Mutating an antibody Fv against a Sulfitobacter histidine kinase

Target, a histidine kinase from Sulfitobacter, possibly a single domain: MIDWLKINSLRDEIGKDDFPEVVEIFIEEVAEMISGLPPKGSRDTLGADLHALKGSALNLGFADFANLCQIGETRAANGDAAGIELEPILKCYEESKNAFLSGLENGKLT

Starting Fv, with heavy (HC) and light (LC) chains each numbered sequentially: VH: EVQLVESGGGLIQPGGSLRLSCVVSGFTLFYFSMSWIRQAPGKGLEWVSVIKLFGRTYYADSVKGRFTISRDSSQNTLYLQMNSLRAEDTAVYYCARLLRHSTAWGQGTLVTVSS VL: DIQMTQSPSPLSASVGDRVTITCQASQDINRYLNWYQQKPGKAPKLLIHDATTLQAGVPSRFSGSGSGTDFTFTISSLQPEDIATYYCQQIASYPLTFGGGTKVEIK

Modelled complex:
């Protein structure tokens, strides 16, 4: 679900003083991208939207969410954007976000 | 120490093109939202553009379609490509890293658009 | 676009005076407003973020208040080093617009 080795490396690259605000910005950015998905957004751009979400997920270490975004992106590339089920993808995001925030509070970072 | 150094300003005729650079040090550019802000001589501040952590970009309406913000993380450098320049684009251009707990600005580079 | 109306445009005051600058947004921006100080020939300096929170190292004579559409920046006792132009900026939505600025001078 969460790649905590990736997150530890990320914090070291960003710096401990900046890391909390950068995390907040990451979460806000992902929330904005999600709010632009169907039904508010179009399935015509869904492949590109899932590609962008996959990139964000990989930067945050949300491995399971990134995999579901990849599967959806592949379906869109094969002409089946209408068949993509967003509910499981969004549920995985919420579970990943909750695990990530809980892990930050519970000392998963070294 | 965080430092930002702009370059690439100069005198250009209307309709011309110019690329500004901002070399950063003291942080890794890739993880931060980066902005361009300009100030015409004797005038106020105008936000121009941002490139956000995941590469999404936003522009002021006055420059949309003419300016392109980009970055090269391997060189820790932010760019502003300015095309179809107009007299009203004459300004000092600042690059900035704007966090709530910390802001860092360059000293600016002057762009003058005049025939 | 969210328009930011800042007043007064120029301001003259004496050392020790209380200085008040207002900023009005064309729509509700919650508390997403920053205040900057700019001295001639220098880049702007952030003084206050999120309407009320002072940056580390900023003197306590500076304060900000307000939410929604009406915001106030106050210098409780003007000092000679406070001669500058002050800007508000909304950070609620793109484009991230600035107020027109208030030049503060000692009379």
């Amino acid at each position: 679900m969460i790649d905590w080795l990736k997150i530890n490396s990320l914090r070291d690259e960003i710096g401990k003083d900046d890391f909390p605000e950068v995390v907040e910005i990451f979460i806000e950015e992902v929330a904005e991208m999600i709010s632009g998905l169907p039904p508010k957004g179009s399935r015509d751009t869904l492949g590109a939207d899932l590609h962008a979400l996959k990139g964000s997920a990989l930067n945050l270490g949300f491995a399971d969410f990134a995999n579901l975004c990849q599967i959806g992106e592949t379906r869109a590339a094969n002409g089946d954007a209408a068949g993509i089920e967003l509910e499981p993808i969004l549920k995985c995001y919420e579970e990943s976000k909750n695990a990530f925030l809980s892990g930050l509070e519970n000392g998963k970072l070294t | 120490e965080v430092q930002l150094v702009e370059s690439g300003g100069g005198l250009i005729q209307p309709g011309g093109s110019l690329r500004l650079s901002c070399v950063v040090s003291g942080f890794t550019l890739f993880y931060f939202s980066m902005s361009w802000i300009r100030q015409a001589p004797g005038k106020g501040l105008e936000w121009v553009s941002v490139i956000k952590l995941f590469g999404r970009t936003y522009y002021a309406d006055s420059v949309k379609g003419r300016f392109t913000i980009s970055r090269d993380s391997s060189q820790n450098t932010l760019y502003l490509q300015m095309n179809s320049l107009r007299a009203e684009d004459t300004a000092v251009y600042y690059c900035a890293r704007l966090l709530r707990h910390s802001t860092a600005w360059g000293q600016g580079t002057l762009v003058t658009v005049s025939s | 676009d969210i328009q930011m109306t800042q007043s007064p445009s120029p301001l003259s005051a004496s050392v020790g005076d209380r200085v008040t600058i207002t900023c009005q947004a064309s729509q509700d921006i919650n508390r997403y407003l920053n205040w900057y100080q700019q001295k001639p020939g220098k880049a702007p300096k952030l003084l206050i973020h999120d309407a009320t929170t002072l940056q580390a190292g900023v003197p306590s004579r500076f304060s900000g208040s307000g939410s929604g559409t009406d915001f106030t920046f106050t210098i409780s006792s003007l000092q000679p080093e406070d001669i500058a132009t002050y800007y508000c900026q909304q950070i609620a939505s793109y484009p991230l617009t600035f107020g027109g600025g208030t030049k503060v001078e000692i009379k």

All structures and binding changes here are computed predictions, not measurements.

Candidate 1. The template, meaning the best design so far, is initially the starting Fv. Its HC R97, in CDR-H3, forms a salt bridge with target D18. Would HC R97Y strengthen the predicted grip? Prediction: No, it weakens the grip. Tyrosine finds no lasting partner, and HC F32 and H101 also lose hold of D18. The positive charge probably helps anchor this acidic residue. The template stays.

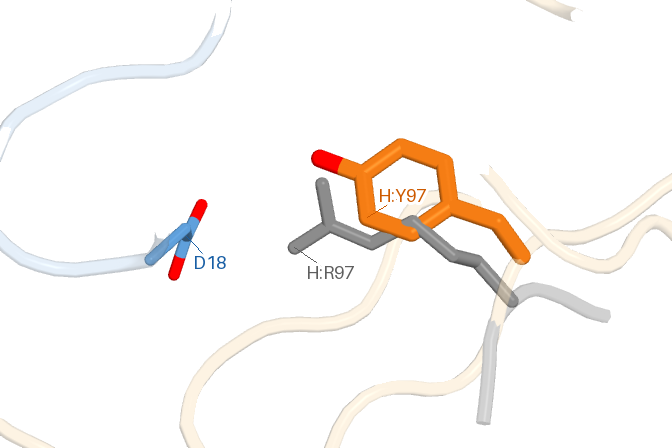
HC R97Y beside target D18, with the old side chain gray, the new one orange and the target's residues blue. These views use one predicted model apiece and draw its polar contacts as dashes; the text counts only contacts that most of the models share.

Candidate 2. HC Y31, in CDR-H1, rests against target L10, E13 and I14 and hydrogen-bonds to E13. In CDR-H2, HC K52 pairs with target E29 and E32, while HC F54 meets target F26, E29, M33, S56 and N59. True or false: HC Y31H+K52R+F54L is expected to bind less well than the template. Prediction: False; it binds about as well. Histidine keeps the packing without the hydrogen bond, and arginine pairs with target E28 and E29. Leucine gives up F26 and N59 but gains target V30 and a backbone hydrogen bond to E29. Gains and losses may cancel, and the template stays.

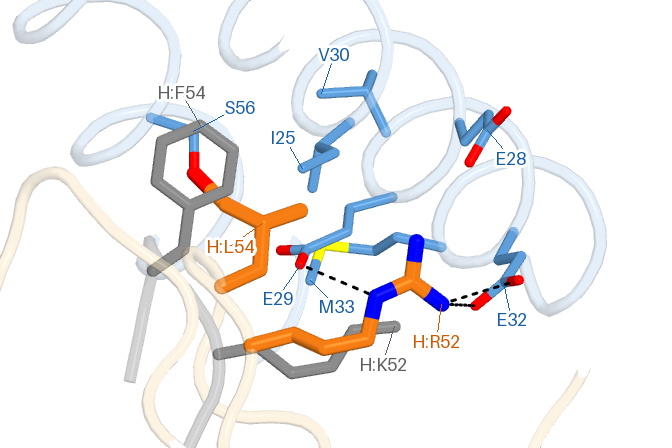
HC F54L and K52R with target I25, E28, E29, V30, E32, M33 and S56.

Candidate 3. HC F30 lies against target N59, and HC Y31 covers target L10, E13 and I14. HC H101, in CDR-H3, hydrogen-bonds to target D18 and E21. Does HC F30Y+Y31F+H101F strengthen the modelled hold? Prediction: No, binding gets much weaker. The complex cannot be placed reliably, so the new contacts are unknown. Phenylalanine side chains cannot donate hydrogen bonds to the target's acids, a plausible cost, though no single mutation can be blamed.

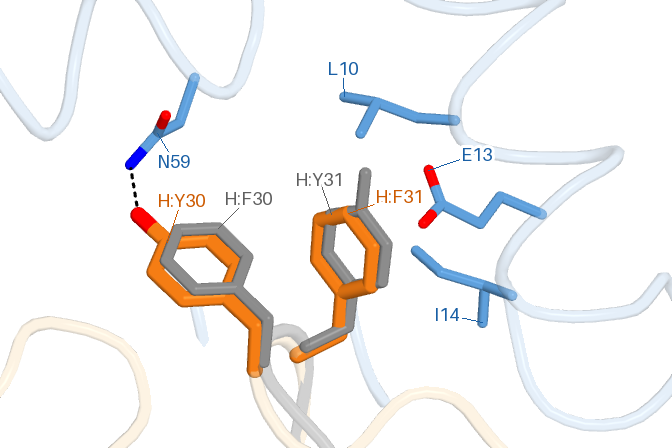
HC Y31F and F30Y with target L10, E13, I14 and N59.

Candidate 4. HC K52 forms salt bridges with target E29 and E32. Is HC K52R alone expected to bind better or worse than the template? Prediction: Neither, it is about the same. Arginine keeps E29 and trades E32 for target E28, while HC T28 and F32 pick up target E13 and I14, respectively. This acidic stretch of helix seems to accept either positive side chain. The template keeps lysine.

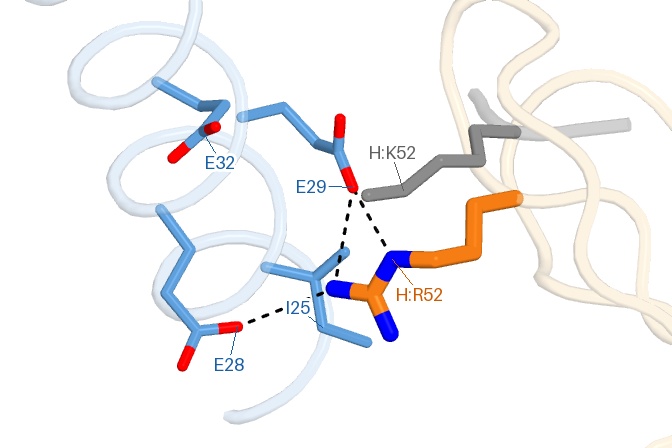
HC K52R with target I25, E28, E29 and E32.

Candidate 5. The ring of HC Y31 sits against target L10, E13 and I14, with a hydrogen bond to E13. Would HC Y31L tighten the predicted grip? Prediction: No, it loosens it. No dependable binding arrangement emerges. Leucine is hydrophobic but has neither a flat ring nor a polar group, which may be what this partly greasy, partly acidic patch prefers.

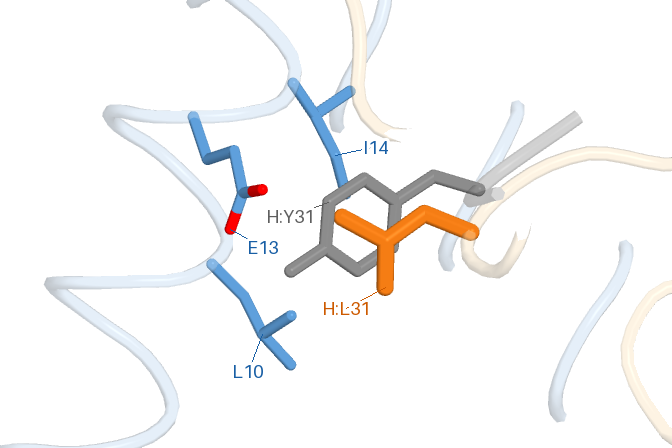
HC Y31L with target L10, E13 and I14.

Candidate 6. HC F30 touches target N59. In CDR-H3, HC L99 and H101 both press against target D18 and E21, the histidine also making hydrogen bonds. True or false: HC F30L+L99I+H101R is expected to bind less well than the template. Prediction: True, and by a wide margin. The binder's position becomes uncertain. Arginine suits acids in charge but may not fit where the compact histidine does, although either other mutation could be responsible.

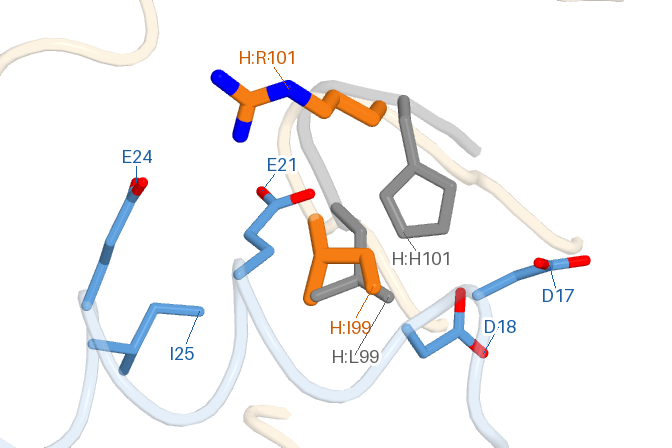
HC H101R and L99I with target D17, D18, E21, E24 and I25.

Candidate 7. HC Y31 contacts target L10, E13 and I14, HC Y58 in CDR-H2 hydrogen-bonds to target E32, and HC L99 leans on target D18 and E21. Does HC Y31R+Y58N+L99N improve the computed hold? Prediction: No, binding falls sharply. There is no trustworthy structure to inspect. Replacing rings and a leucine with more polar side chains may strip packing from several places at once.

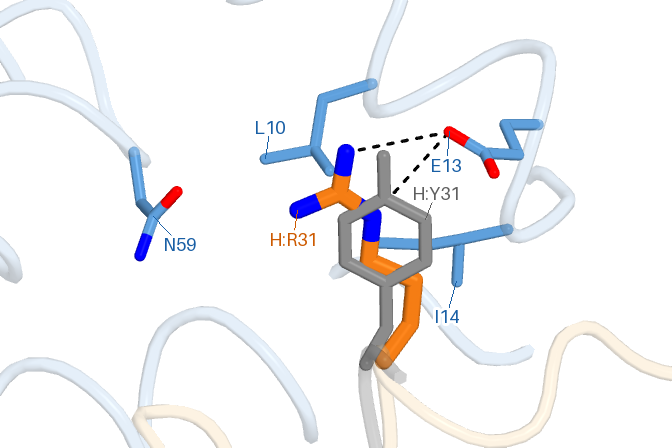
HC Y31R with target L10, E13, I14 and N59.

Candidate 8. HC K52 and Y58 both reach target E32, and the lysine also pairs with target E29. HC F54 spans target F26, E29, M33, S56 and N59. Is HC K52R+F54L+Y58L expected to bind better or worse than the template? Prediction: Better; binding improves. Arginine bridges E29 and E32. HC L54 keeps F26, M33 and S56, adding target V30 and a backbone hydrogen bond to E29, while HC L58 has no persistent contact. Leucine may nestle better at position 54, but K52R and F54L were also in the neutral candidate 2, so credit goes to the combination. This becomes the template.

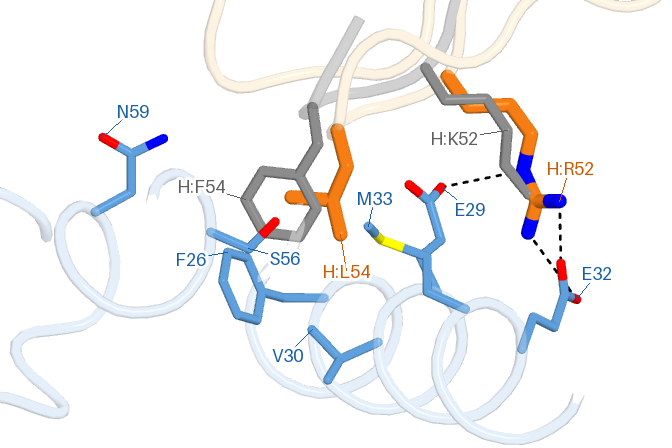
HC F54L and K52R with target F26, E29, V30, E32, M33, S56 and N59.

Candidate 9. In this template, HC Y31 still rests on target L10, E13 and I14. Would HC Y31E strengthen the modelled grip? Prediction: No, it weakens it. Glutamate holds no contact and the binder shifts, separating HC L53 from target I25, HC L54 from target F26 and HC R97 from target D18. Loss of the ring and repulsion from E13 are likely causes.

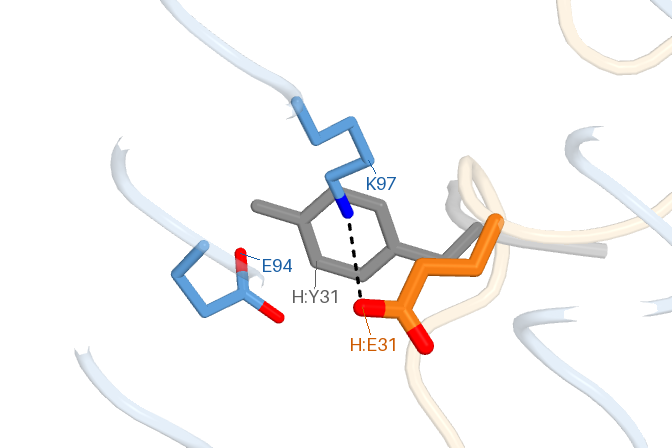
HC Y31E, with the old binder laid onto the new pose and target E94 and K97 drawn.

Candidate 10. HC Y31 lies on target L10, E13 and I14. HC R100, in CDR-H3, forms salt bridges with target E21 and E24, plus a backbone hydrogen bond to E21. LC A92, in CDR-L3, has no regular target contact. True or false: HC Y31H+R100K with LC A92Y is expected to bind less well than the template. Prediction: False; it binds about equally well. Histidine keeps the packing and hydrogen-bonds to E13. Lysine retains the backbone bond but not the salt bridges, suggesting these are dispensable or offset here. LC Y92 does not engage the target. The template stays.

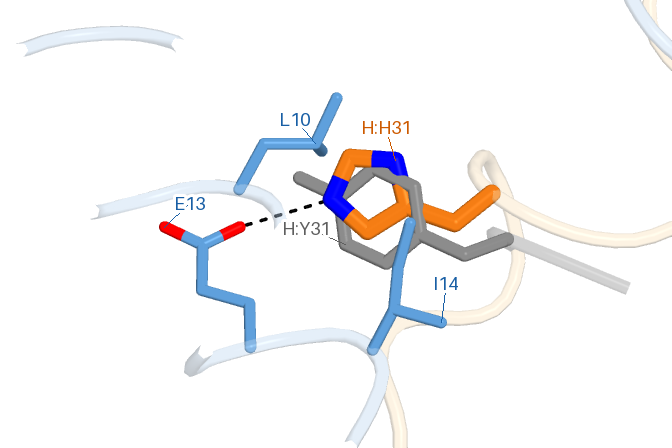
HC Y31H with target L10, E13 and I14.

Candidate 11. In CDR-H2, HC L53 sits against target I25 and F26, and HC L54 against target F26, E29, V30, M33 and S56. HC R100 holds target E21 and E24. Does HC L53I+L54R+R100N strengthen the predicted hold? Prediction: No, binding gets far weaker. The modelled placement is unreliable. A charged arginine in a largely hydrophobic patch is a plausible culprit, but its effect is not isolated.

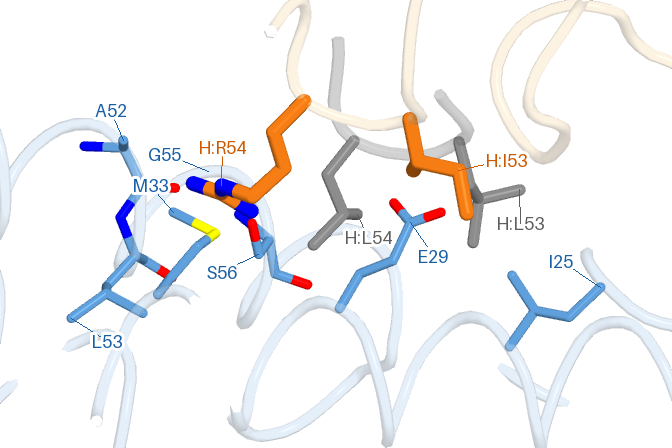
HC L54R and L53I, laid onto the earlier design's pose, with target I25, E29, M33, A52, L53, G55 and S56.

Candidate 12. HC L53 and L54 cover target I25, F26, V30 and M33, and both make backbone hydrogen bonds to target E29. HC L99 touches target D18 and E21. Is HC L53Y+L54P+L99A expected to bind better or worse than the template? Prediction: Worse; binding drops. Tyrosine keeps F26 and hydrogen-bonds to target N59, but proline retains only M33 and alanine only E21. The backbone bonds to E29 vanish, as do those from HC R100 and H101 to E21. A new salt bridge from HC R56 to E29 apparently cannot compensate.

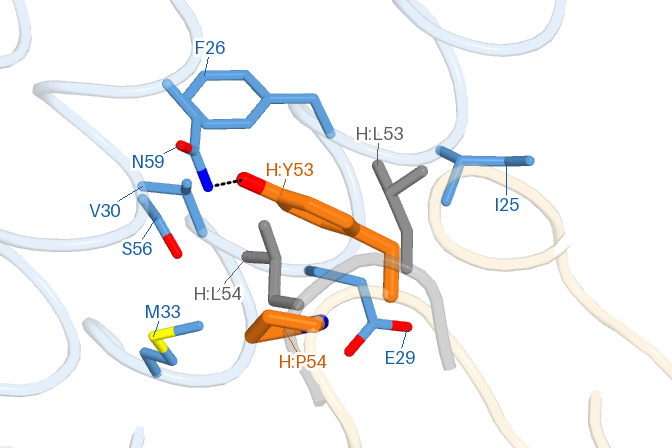
HC L53Y and L54P with target I25, F26, E29, V30, M33, S56 and N59.

Candidate 13. The side chain of HC L53 lies against target I25 and F26. Would HC L53R alone tighten the computed grip? Prediction: No, it weakens it greatly. No credible arrangement of the complex is found. Although the target is acidic nearby, this spot is hydrophobic, and burying a long, charged side chain here is probably costly.

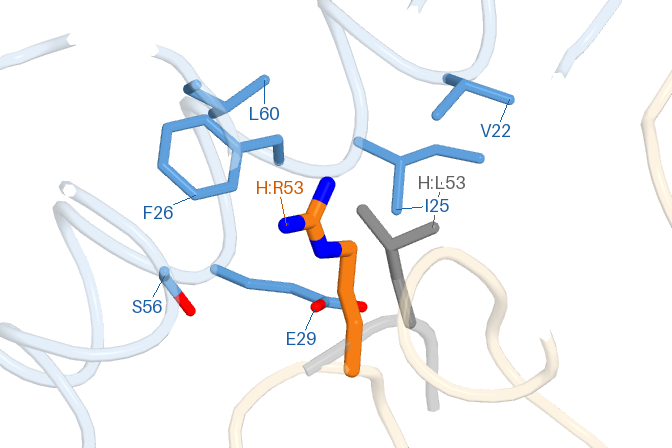
HC L53R with target V22, I25, F26, E29, S56 and L60.

Candidate 14. HC S33, in CDR-H1, only grazes target I25 and E29. True or false: HC S33G is expected to bind less well than the template. Prediction: False; it binds better. Glycine makes no lasting contact, so the contacts do not explain the gain. Perhaps the serine hydroxyl sits awkwardly beside the hydrophobic I25. This becomes the template.

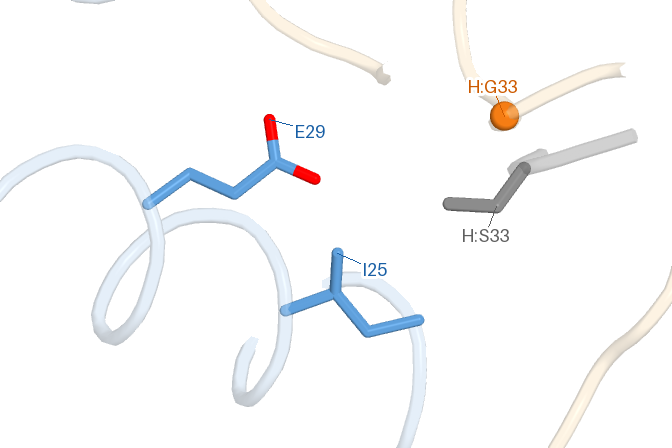
HC S33G with target I25 and E29.

Candidate 15. LC L96, in CDR-L3, has no sustained contact with the target. Does LC L96T strengthen the modelled hold? Prediction: No, binding stays roughly where it was. Threonine does not engage the target either, which probably explains the lack of effect. The template keeps leucine.

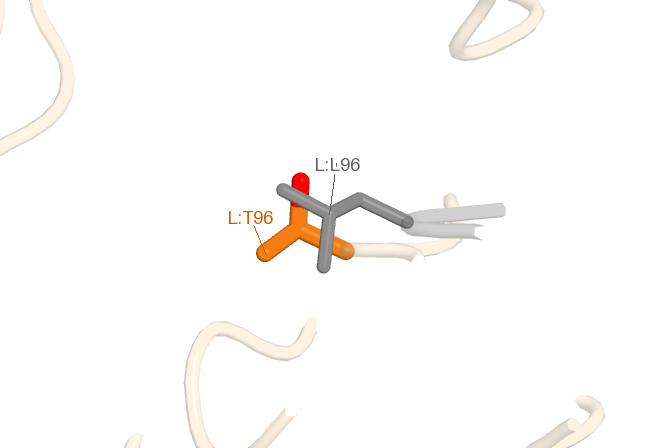
LC L96T, with no target residue close enough to be drawn.

Candidate 16. In CDR-H1, HC T28 just brushes target E13, HC Y31 covers target L10, E13 and I14 with a hydrogen bond to E13, and HC G33 has no stable contact. Is HC T28I+Y31H+G33P expected to bind better or worse than the template? Prediction: Better; binding improves. Isoleucine settles against E13, histidine preserves the tyrosine's contacts, and proline meets target I25, again with no hydroxyl at this position. Added nonpolar contact and a stiffer loop may both help, though no mutation is isolated. All three are carried forward.

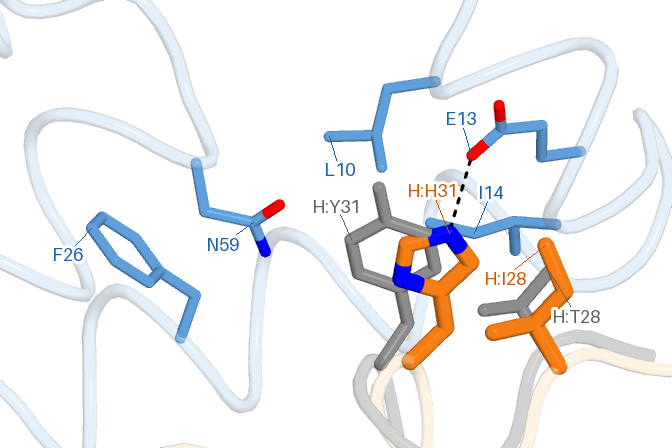
HC Y31H and T28I with target L10, E13, I14, F26 and N59.

Candidate 16 is the best design overall. It carries HC T28I+Y31H+S33P+K52R+F54L+Y58L, has a confidently modelled interface, and is predicted to bind far better than the starting Fv.

Final sequence: VH: EVQLVESGGGLIQPGGSLRLSCVVSGFILFHFPMSWIRQAPGKGLEWVSVIRLLGRTLYADSVKGRFTISRDSSQNTLYLQMNSLRAEDTAVYYCARLLRHSTAWGQGTLVTVSS VL: DIQMTQSPSPLSASVGDRVTITCQASQDINRYLNWYQQKPGKAPKLLIHDATTLQAGVPSRFSGSGSGTDFTFTISSLQPEDIATYYCQQIASYPLTFGGGTKVEIK

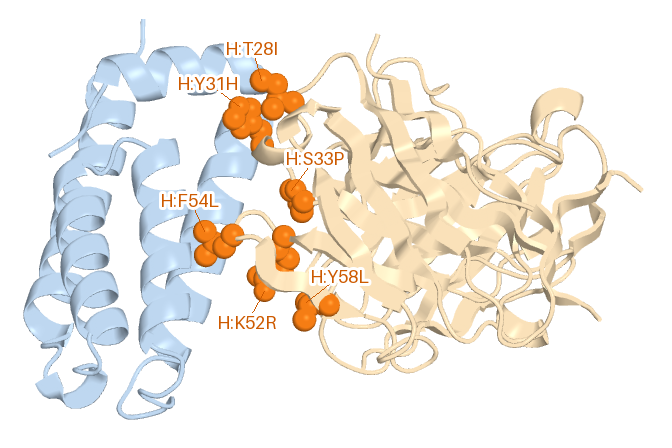
The whole final complex, with the target pale blue, the binder pale orange and side chains that differ from the start as orange spheres.

Against this target, the predictions favor a heavy-chain interface that combines hydrophobic packing with partners for acidic helix residues. Target L10, E13 and I14 suit a ring that can hydrogen-bond at HC 31, either tyrosine or histidine, with HC F32 alongside. The patch around target I25, F26, V30 and M33 suits leucine at HC 53 and leucine or phenylalanine at HC 54. Glycine is favored over serine at HC 33, and the best combination has proline there with isoleucine at HC 28.

Among the acids, target D18 favors arginine at HC 97, and target E29 and E32 accept lysine or arginine at HC 52. HC L99, H101 and the backbone of HC 100 hold the area around target E21, though these are changed only in combinations. The predictions argue against arginine at HC 53, leucine or glutamate at HC 31, tyrosine at HC 97, and combinations that replace HC H101 or put arginine or proline at HC 54. The LC mutations tried offer no evident gain.